The binder covers a largely nonpolar patch on a ferredoxin from the DPANN archaea. An alanine-rich helix forms much of this surface, flanked by cysteine-bearing loops, a short strand and a second helix that carries a glutamate. All structures and binding outcomes described here are predicted by computation, and none comes from experiment.

Target sequence: MTIKIQHDRPNCIGCAACAAVAPEFWSMHEDGKSDLKNAKPAANGGTELEIEEKDFELNKSAAEACPVNVIRVFKNGEKIV

Starting binder sequence: SERARLRLDIFYFKMFARAIRRHMRKAGLEDDPEYVEELEEIESMISEVERTFDETPVRVIRRRMRRLRRRLVRLMKRVKRRLQ

In silico complex, binder last:
């Protein structure tokens, strides 16, 4: 089971919903955008992080709370949100 | 510390509430009493947690913030549906 978060950080608007939902994974940066903690660089200036199954629901909730839909969560390569 | 982390969370909840208000305006909901009353109640509860923070046991703060988090998420999801 592979669960991956992708964060389209360039298009983040700084609402802090993700950091409010999942503070163990998300924090707000000084530039007003959120950071996915421990994430690696990904294409197009975004970041990505592979997570454990137990953290899937929490980060799915963070993605659903994002008003501009810049957080995506994948299960075995299938986009869930 | 645990209390320092919770204070940061309160700050994030305030930012989240402001974002909800901005998106309510985009959705034409800034005068809809159902949405406005819920957001104002959430904001009032955040303020109360902040005001009483130093006198409140950590376990009580965490419980209140869990309830606030659920309400914030639920309200934002309702607003997002109206933007679609």
């Amino acid at each position: 089971m592979t669960i991956k978060i992708q964060h389209d950080r360039p298009n983040c608007i700084g609402c802090a919903a993700c950091a409010a939902v999942a503070p163990e994974f998300w924090s707000m940066h000084e530039d007003g955008k959120s950071d996915l903690k421990n994430a690696k660089p990904a294409a197009n200036g975004g970041t990505e992080l592979e997570i454990e199954e137990k953290d899937f629901e929490l980060n799915k909730s963070a993605a659903e709370a994002c008003p501009v839909n810049v957080i995506r969560v994948f299960k075995n390569g299938e986009k869930i949100v | 510390s645990e209390r320092a982390r919770l204070r940061l969370d309160i700050f994030y909840f305030k930012m989240f509430a402001r974002a909800i208000r901005r998106h309510m305006r985009k959705a034409g909901l800034e005068d809809d009493p159902e949405y406005v009353e819920e957001l104002e109640e959430i904001e009032s509860m955040i303020s109360e947690v902040e005001r009483t923070f130093d006198e409140t046991p950590v376990r009580v703060i965490r419980r209140r913030m869990r309830r606030l988090r659920r309400r914030l998420v639920r309200l934002m999801k309702r607003v997002k549906r109206r933007l679609q």

The binder's first helix lays Y12, F13, M15 and F16 over the target's A16–A20 stretch, with A19 against target C15 and H23 against target P67. From its third helix, R69 reaches target A20 and V21, while M76, K77 and K80 engage the target's E64–N69 segment. Each mutant is compared with the baseline, the best design up to that point, and all substitutions are in the binder.

## F16M

F16M gives a far poorer predicted binder than the starting design. The phenylalanine ring covers target A17 and A20, whereas methionine keeps only A17 and gains a backbone-to-backbone hydrogen bond with target C15. In this background, the bond apparently does not make up for the lost cover.

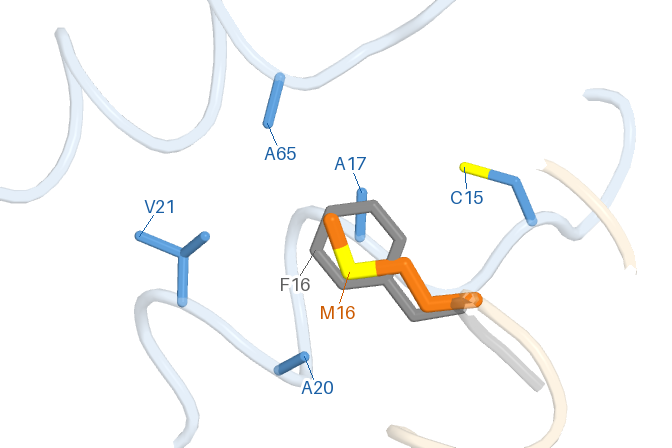
F16M near target C15, A17 and A20, with the old side chain gray, the new one orange and the target's residues blue. Each close-up shows one of several predicted models, with close polar atoms joined by dashes; the text follows the consensus of the predictions, so the two can differ.

## R69Y

The R69Y mutant is also a much poorer predicted binder. Arginine lies against target A20 and V21 and donates a hydrogen bond to the A20 backbone. With tyrosine the binder cannot be placed reliably, perhaps because a rigid ring cannot reproduce that flexible reach.

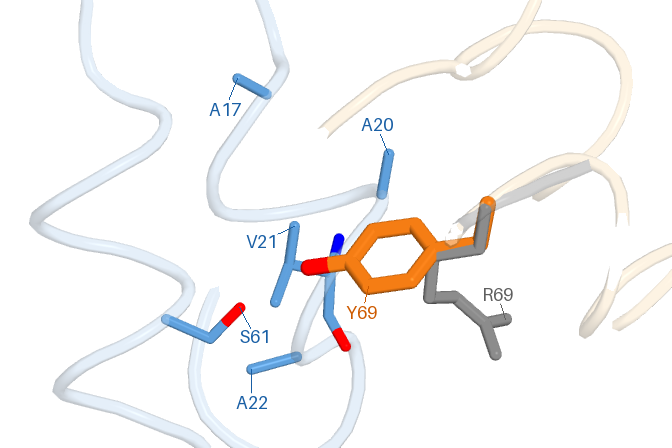
R69Y, laid onto the baseline pose, near target A20 and V21.

## F11V

With F11V, the design is a better predicted binder and becomes the baseline. Neither residue makes lasting contact with the target, so the contacts leave this gain unexplained.

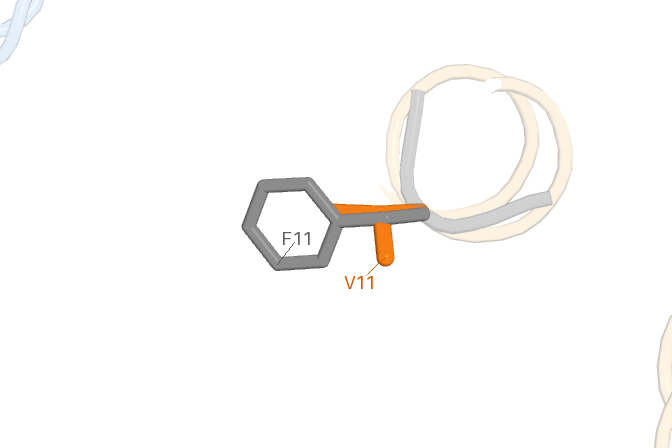
F11V, with no target residue close enough to be drawn.

## H23L

H23L yields a better predicted binder and is carried forward with F11V. Both side chains rest against target P67, and nonpolar leucine plausibly suits the proline ring better than polar histidine does. The gain comes even though binder Y12 loses touch with target A16.

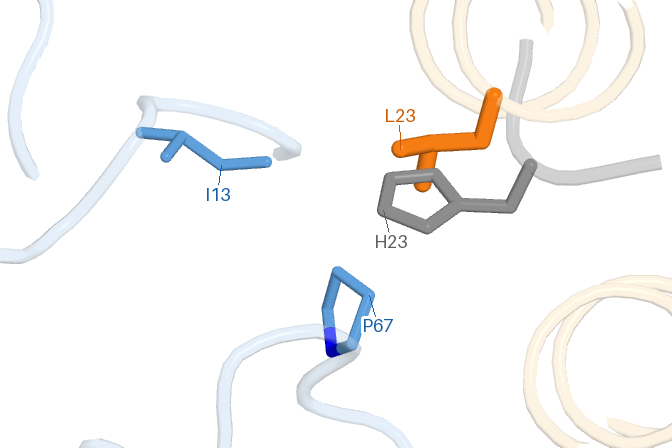
H23L beside target I13 and P67.

## L23Y

The L23Y mutant is about as good a predicted binder as the baseline, so leucine stays. Tyrosine keeps target P67 and extends to I13, but the wider contact brings no evident benefit.

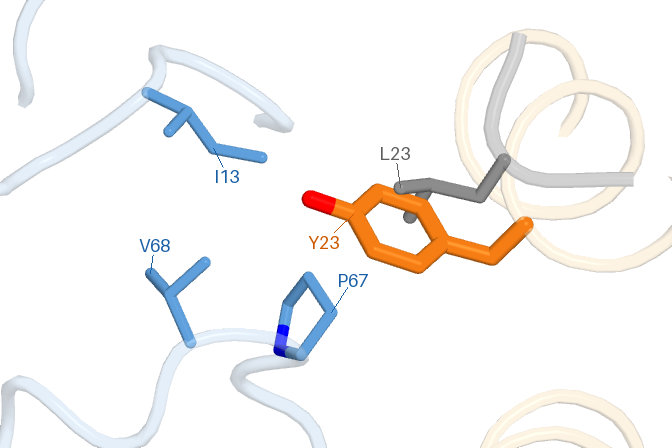
L23Y beside target I13, P67 and V68.

## K80R

K80R makes a far poorer predicted binder. Lysine hydrogen-bonds to target N69 and the backbone of E64 and C66, while lying along C66 and P67. Arginine preserves all of this, so the contacts do not account for the drop. Its broad guanidinium group may fit the site less well than a compact amine.

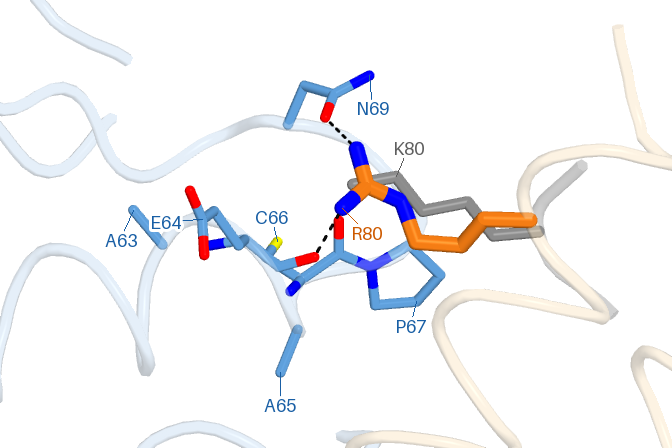
K80R among target E64, C66, P67 and N69.

## F16M+M65E

Together, F16M+M65E produce a better predicted binder, and both join the baseline. Methionine again gives up target A20 and forms the backbone bond with C15, but now touches A16 as well as A17. Binder Y12 regains target A16, and binder R5 no longer sits near the like charge of target K37. Position 65 has no stable target contact with either residue. This mutant cannot apportion the credit, and its contrast with F16M alone may reflect M65E, the earlier substitutions or both.

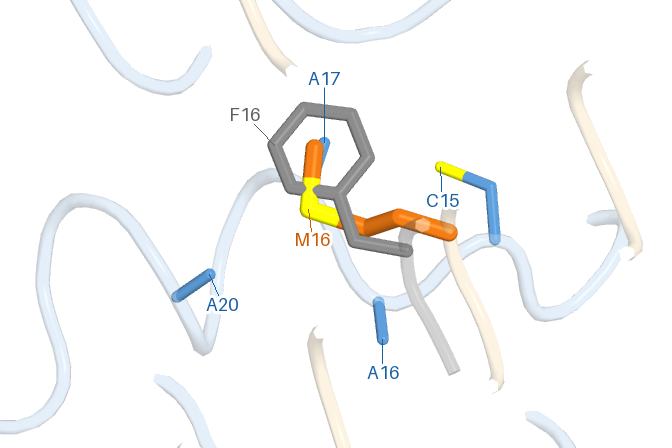
F16M near target C15, A16, A17 and A20.

## Y12K+K80E

Combining Y12K+K80E results in a much poorer predicted binder, with no dependable placement on the target. Y12K removes the ring that spans target A16, A19, A20 and M28. K80E puts a negative charge where lysine donates hydrogen bonds to backbone oxygens. Either could be responsible.

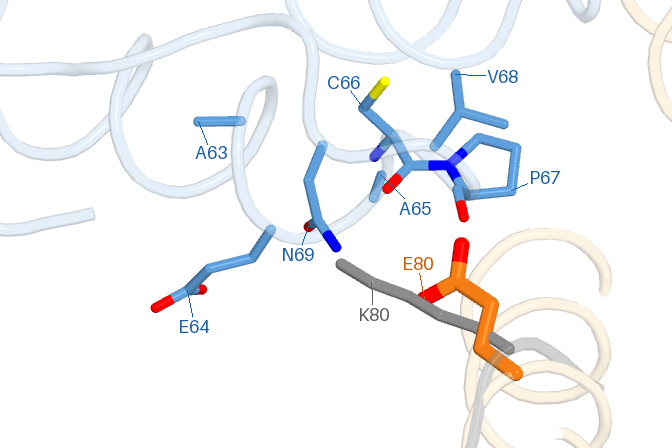
K80E, laid onto the baseline pose, near target E64, C66, P67 and N69.

## Y12I+K80M

The Y12I+K80M mutant is likewise a far poorer predicted binder. Its binding position is uncertain, although neither new residue is charged. Isoleucine lacks tyrosine's breadth, and methionine lacks lysine's hydrogen-bonding amine, but the two effects cannot be separated.

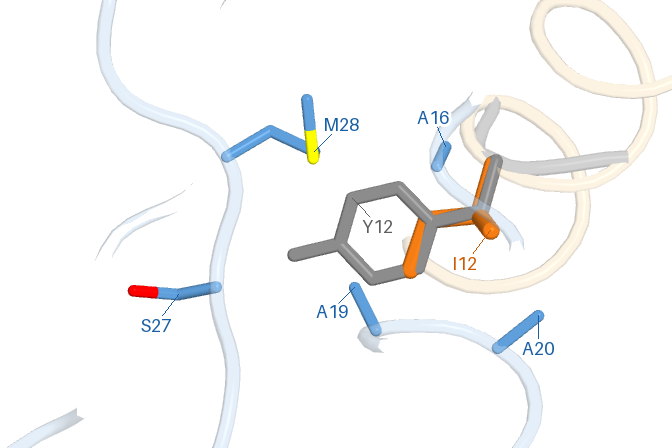
Y12I, laid onto the baseline pose, near target A16, A19, A20 and M28.

## M15I+L23E

M15I+L23E leaves the design a far poorer predicted binder, again without a trustworthy pose. In the baseline, binder M15 touches target A16 and M28, and L23 touches target I13 and P67. Branched isoleucine may lack the reach for the former pair, while charged glutamate seems ill suited to the latter.

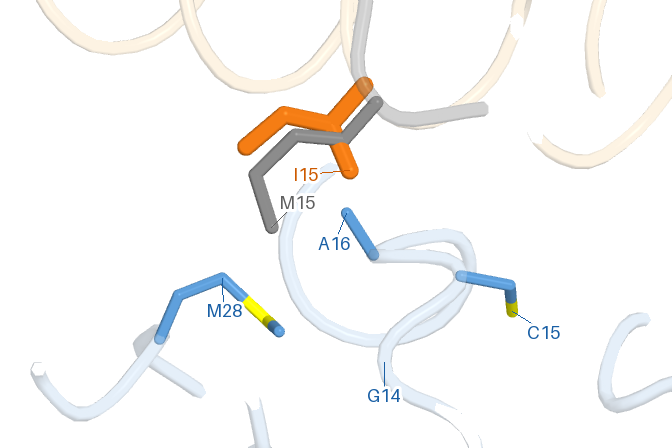
M15I near target G14, C15, A16 and M28.

## M16F+L23E

With M16F+L23E, the mutant is a poorer predicted binder. Phenylalanine touches target A17, A20 and A65 but forfeits A16 and the backbone bond with C15. Glutamate keeps target P67 and loses I13, and binder M15 loses target M28. The complex is still modelled, so glutamate at 23 does not invariably abolish the pose.

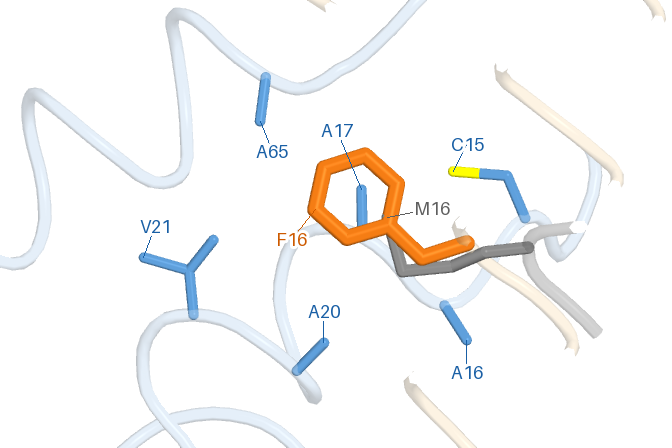
M16F near target C15, A16, A17, A20 and A65.

## M16R+L23E

For M16R+L23E, the result is a much poorer predicted binder, which cannot be positioned with confidence. It differs from the preceding mutant only at position 16. Alongside E23, then, arginine is tolerated less well than phenylalanine, probably because it brings a charge onto the target's alanines.

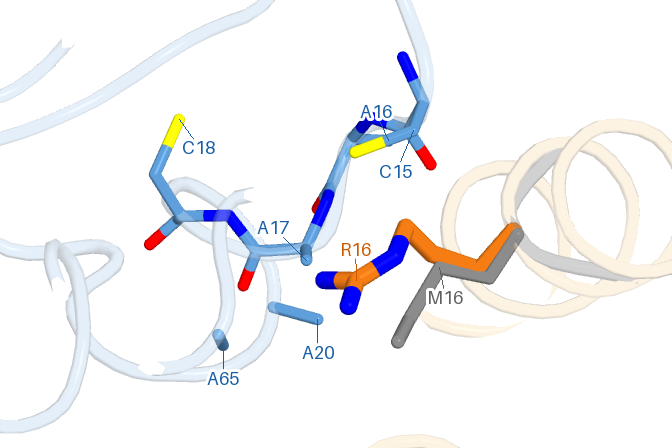
M16R, laid onto the baseline pose, near target C15, A16, A17 and A20.

## F13L

F13L gives a far poorer predicted binder. Phenylalanine touches target A20, whereas leucine makes no persistent contact, and a new contact between binder V73 and target A65 does not compensate. The larger ring seems necessary to reach so small a target side chain.

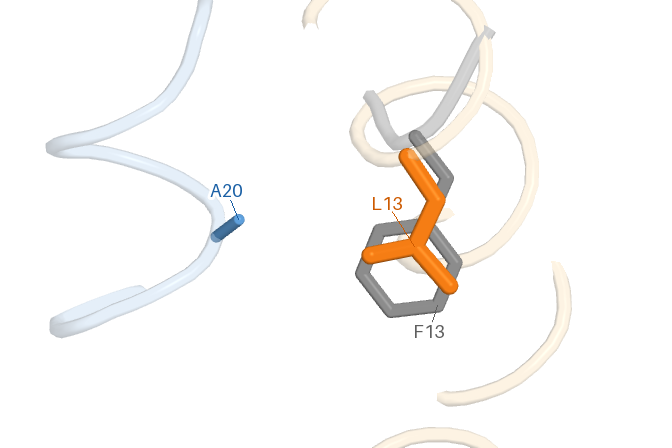
F13L beside target A20.

## L23F

The L23F mutant is a much poorer predicted binder. The ring retains target I13 and P67, but binder M16 loses target A16. Extra bulk at 23 may disturb the seating of the first helix.

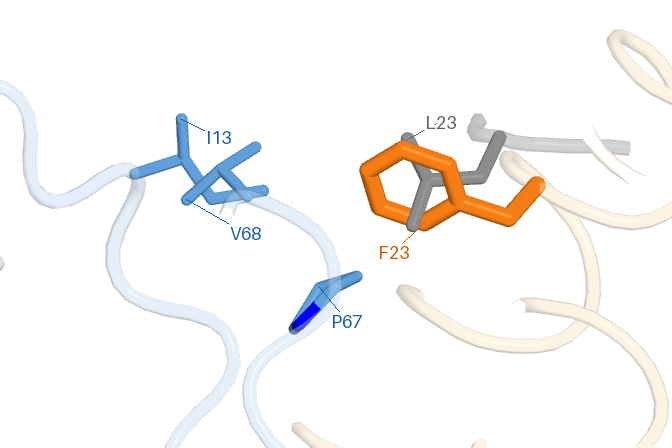
L23F beside target I13, P67 and V68.

## M16I

A far poorer predicted binder also results from M16I. Isoleucine keeps target A16, A17 and the backbone bond with C15, so the contacts offer no explanation. Its branch close to the backbone may fit less comfortably than methionine's slender chain.

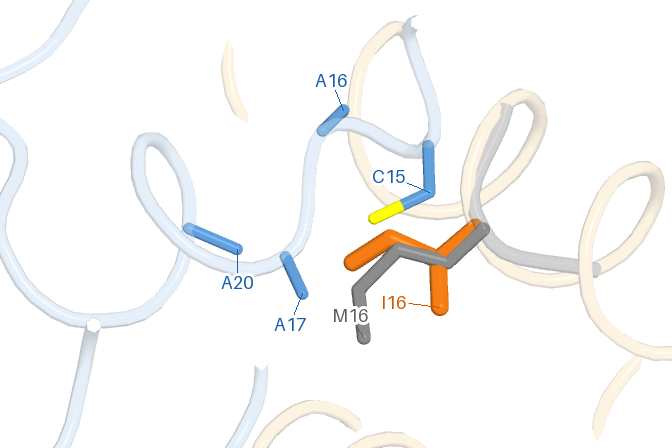
M16I near target C15, A16, A17 and A20.

## L23Y with M16 and E65

On the present baseline, L23Y makes a far poorer predicted binder. Tyrosine still touches target I13 and P67, but binder M16 loses target A16, as it does with L23F. In the third helix, M76 trades target C15 for A65, and R69 and V73 meet target V21. Since L23Y is neutral before F16M+M65E, a ring here appears to conflict with the arrangement that accompanies those substitutions.

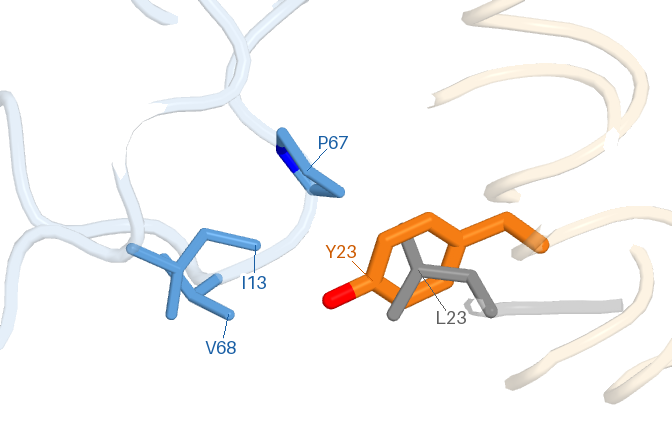
L23Y beside target I13, P67 and V68.

## K80H

With K80H, the design is a much poorer predicted binder and has no well-defined pose. Histidine is shorter than lysine and mostly uncharged, so it probably cannot sustain the hydrogen bonds to target E64, C66 and N69.

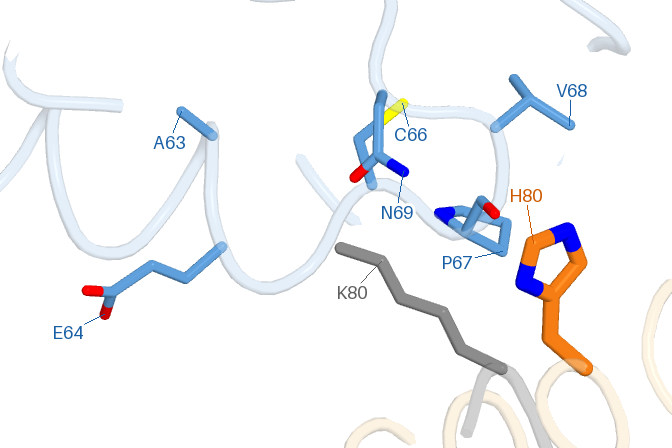
K80H, laid onto the baseline pose, near target E64, C66, P67 and N69.

## M16F

M16F on its own yields a poorer predicted binder. The ring recovers target A20 but loses A16 and the backbone bond with C15, and binder M76 shifts from target C15 to A65. This reversion isolates position 16: with V11, L23 and E65 present, methionine is favored, opposite to the preference in the starting design.

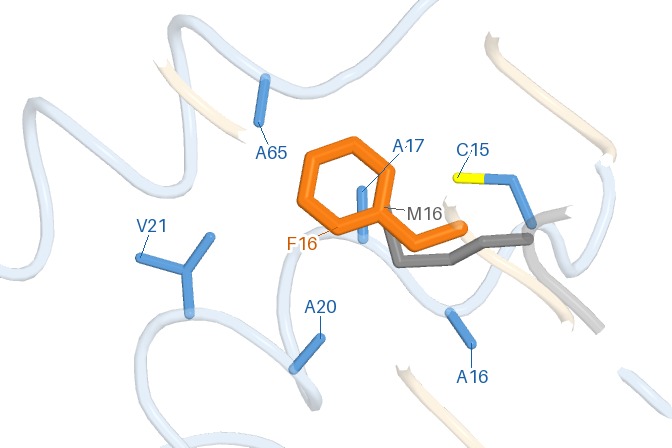
M16F near target C15, A16, A17 and A20.

## What the target favors

The best design carries F11V+F16M+H23L+M65E. It is a far better predicted binder than the starting design, and its interface is modelled with confidence.

Final binder sequence: SERARLRLDIVYFKMMARAIRRLMRKAGLEDDPEYVEELEEIESMISEVERTFDETPVRVIRRRERRLRRRLVRLMKRVKRRLQ

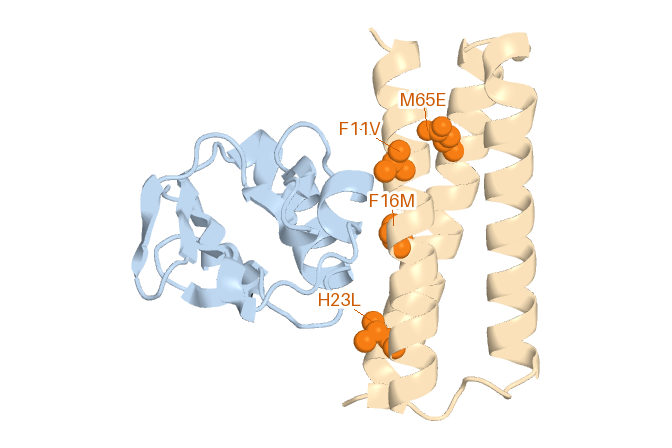
The final complex, with the target pale blue, the binder pale orange and the side chains that differ from the start as orange spheres.

The predictions favor nonpolar cover over the target's alanine-rich helix. An aromatic ring at binder position 13 reaches target A20, and Y12 and M15 bridge to target M28, although those two are changed only in double mutants. Position 16 prefers methionine to phenylalanine or isoleucine, but only the final background supports that choice. Position 23 is best served by leucine against target I13 and P67.

On the third helix, the predictions favor arginine at binder position 69 for the target's A20 backbone, and lysine specifically at 80 for target E64, C66 and N69. Binder M76, against target C15 and P67, and the salt bridge from binder K77 to target E64 complete the interface but remain untested. Away from the contact surface, the best design has V11 and E65.

The changes to avoid are a charge over the alanine patch, a smaller side chain at 13, a ring at 69, a ring at 23 once M16 and E65 are present, and even a conservative replacement of K80.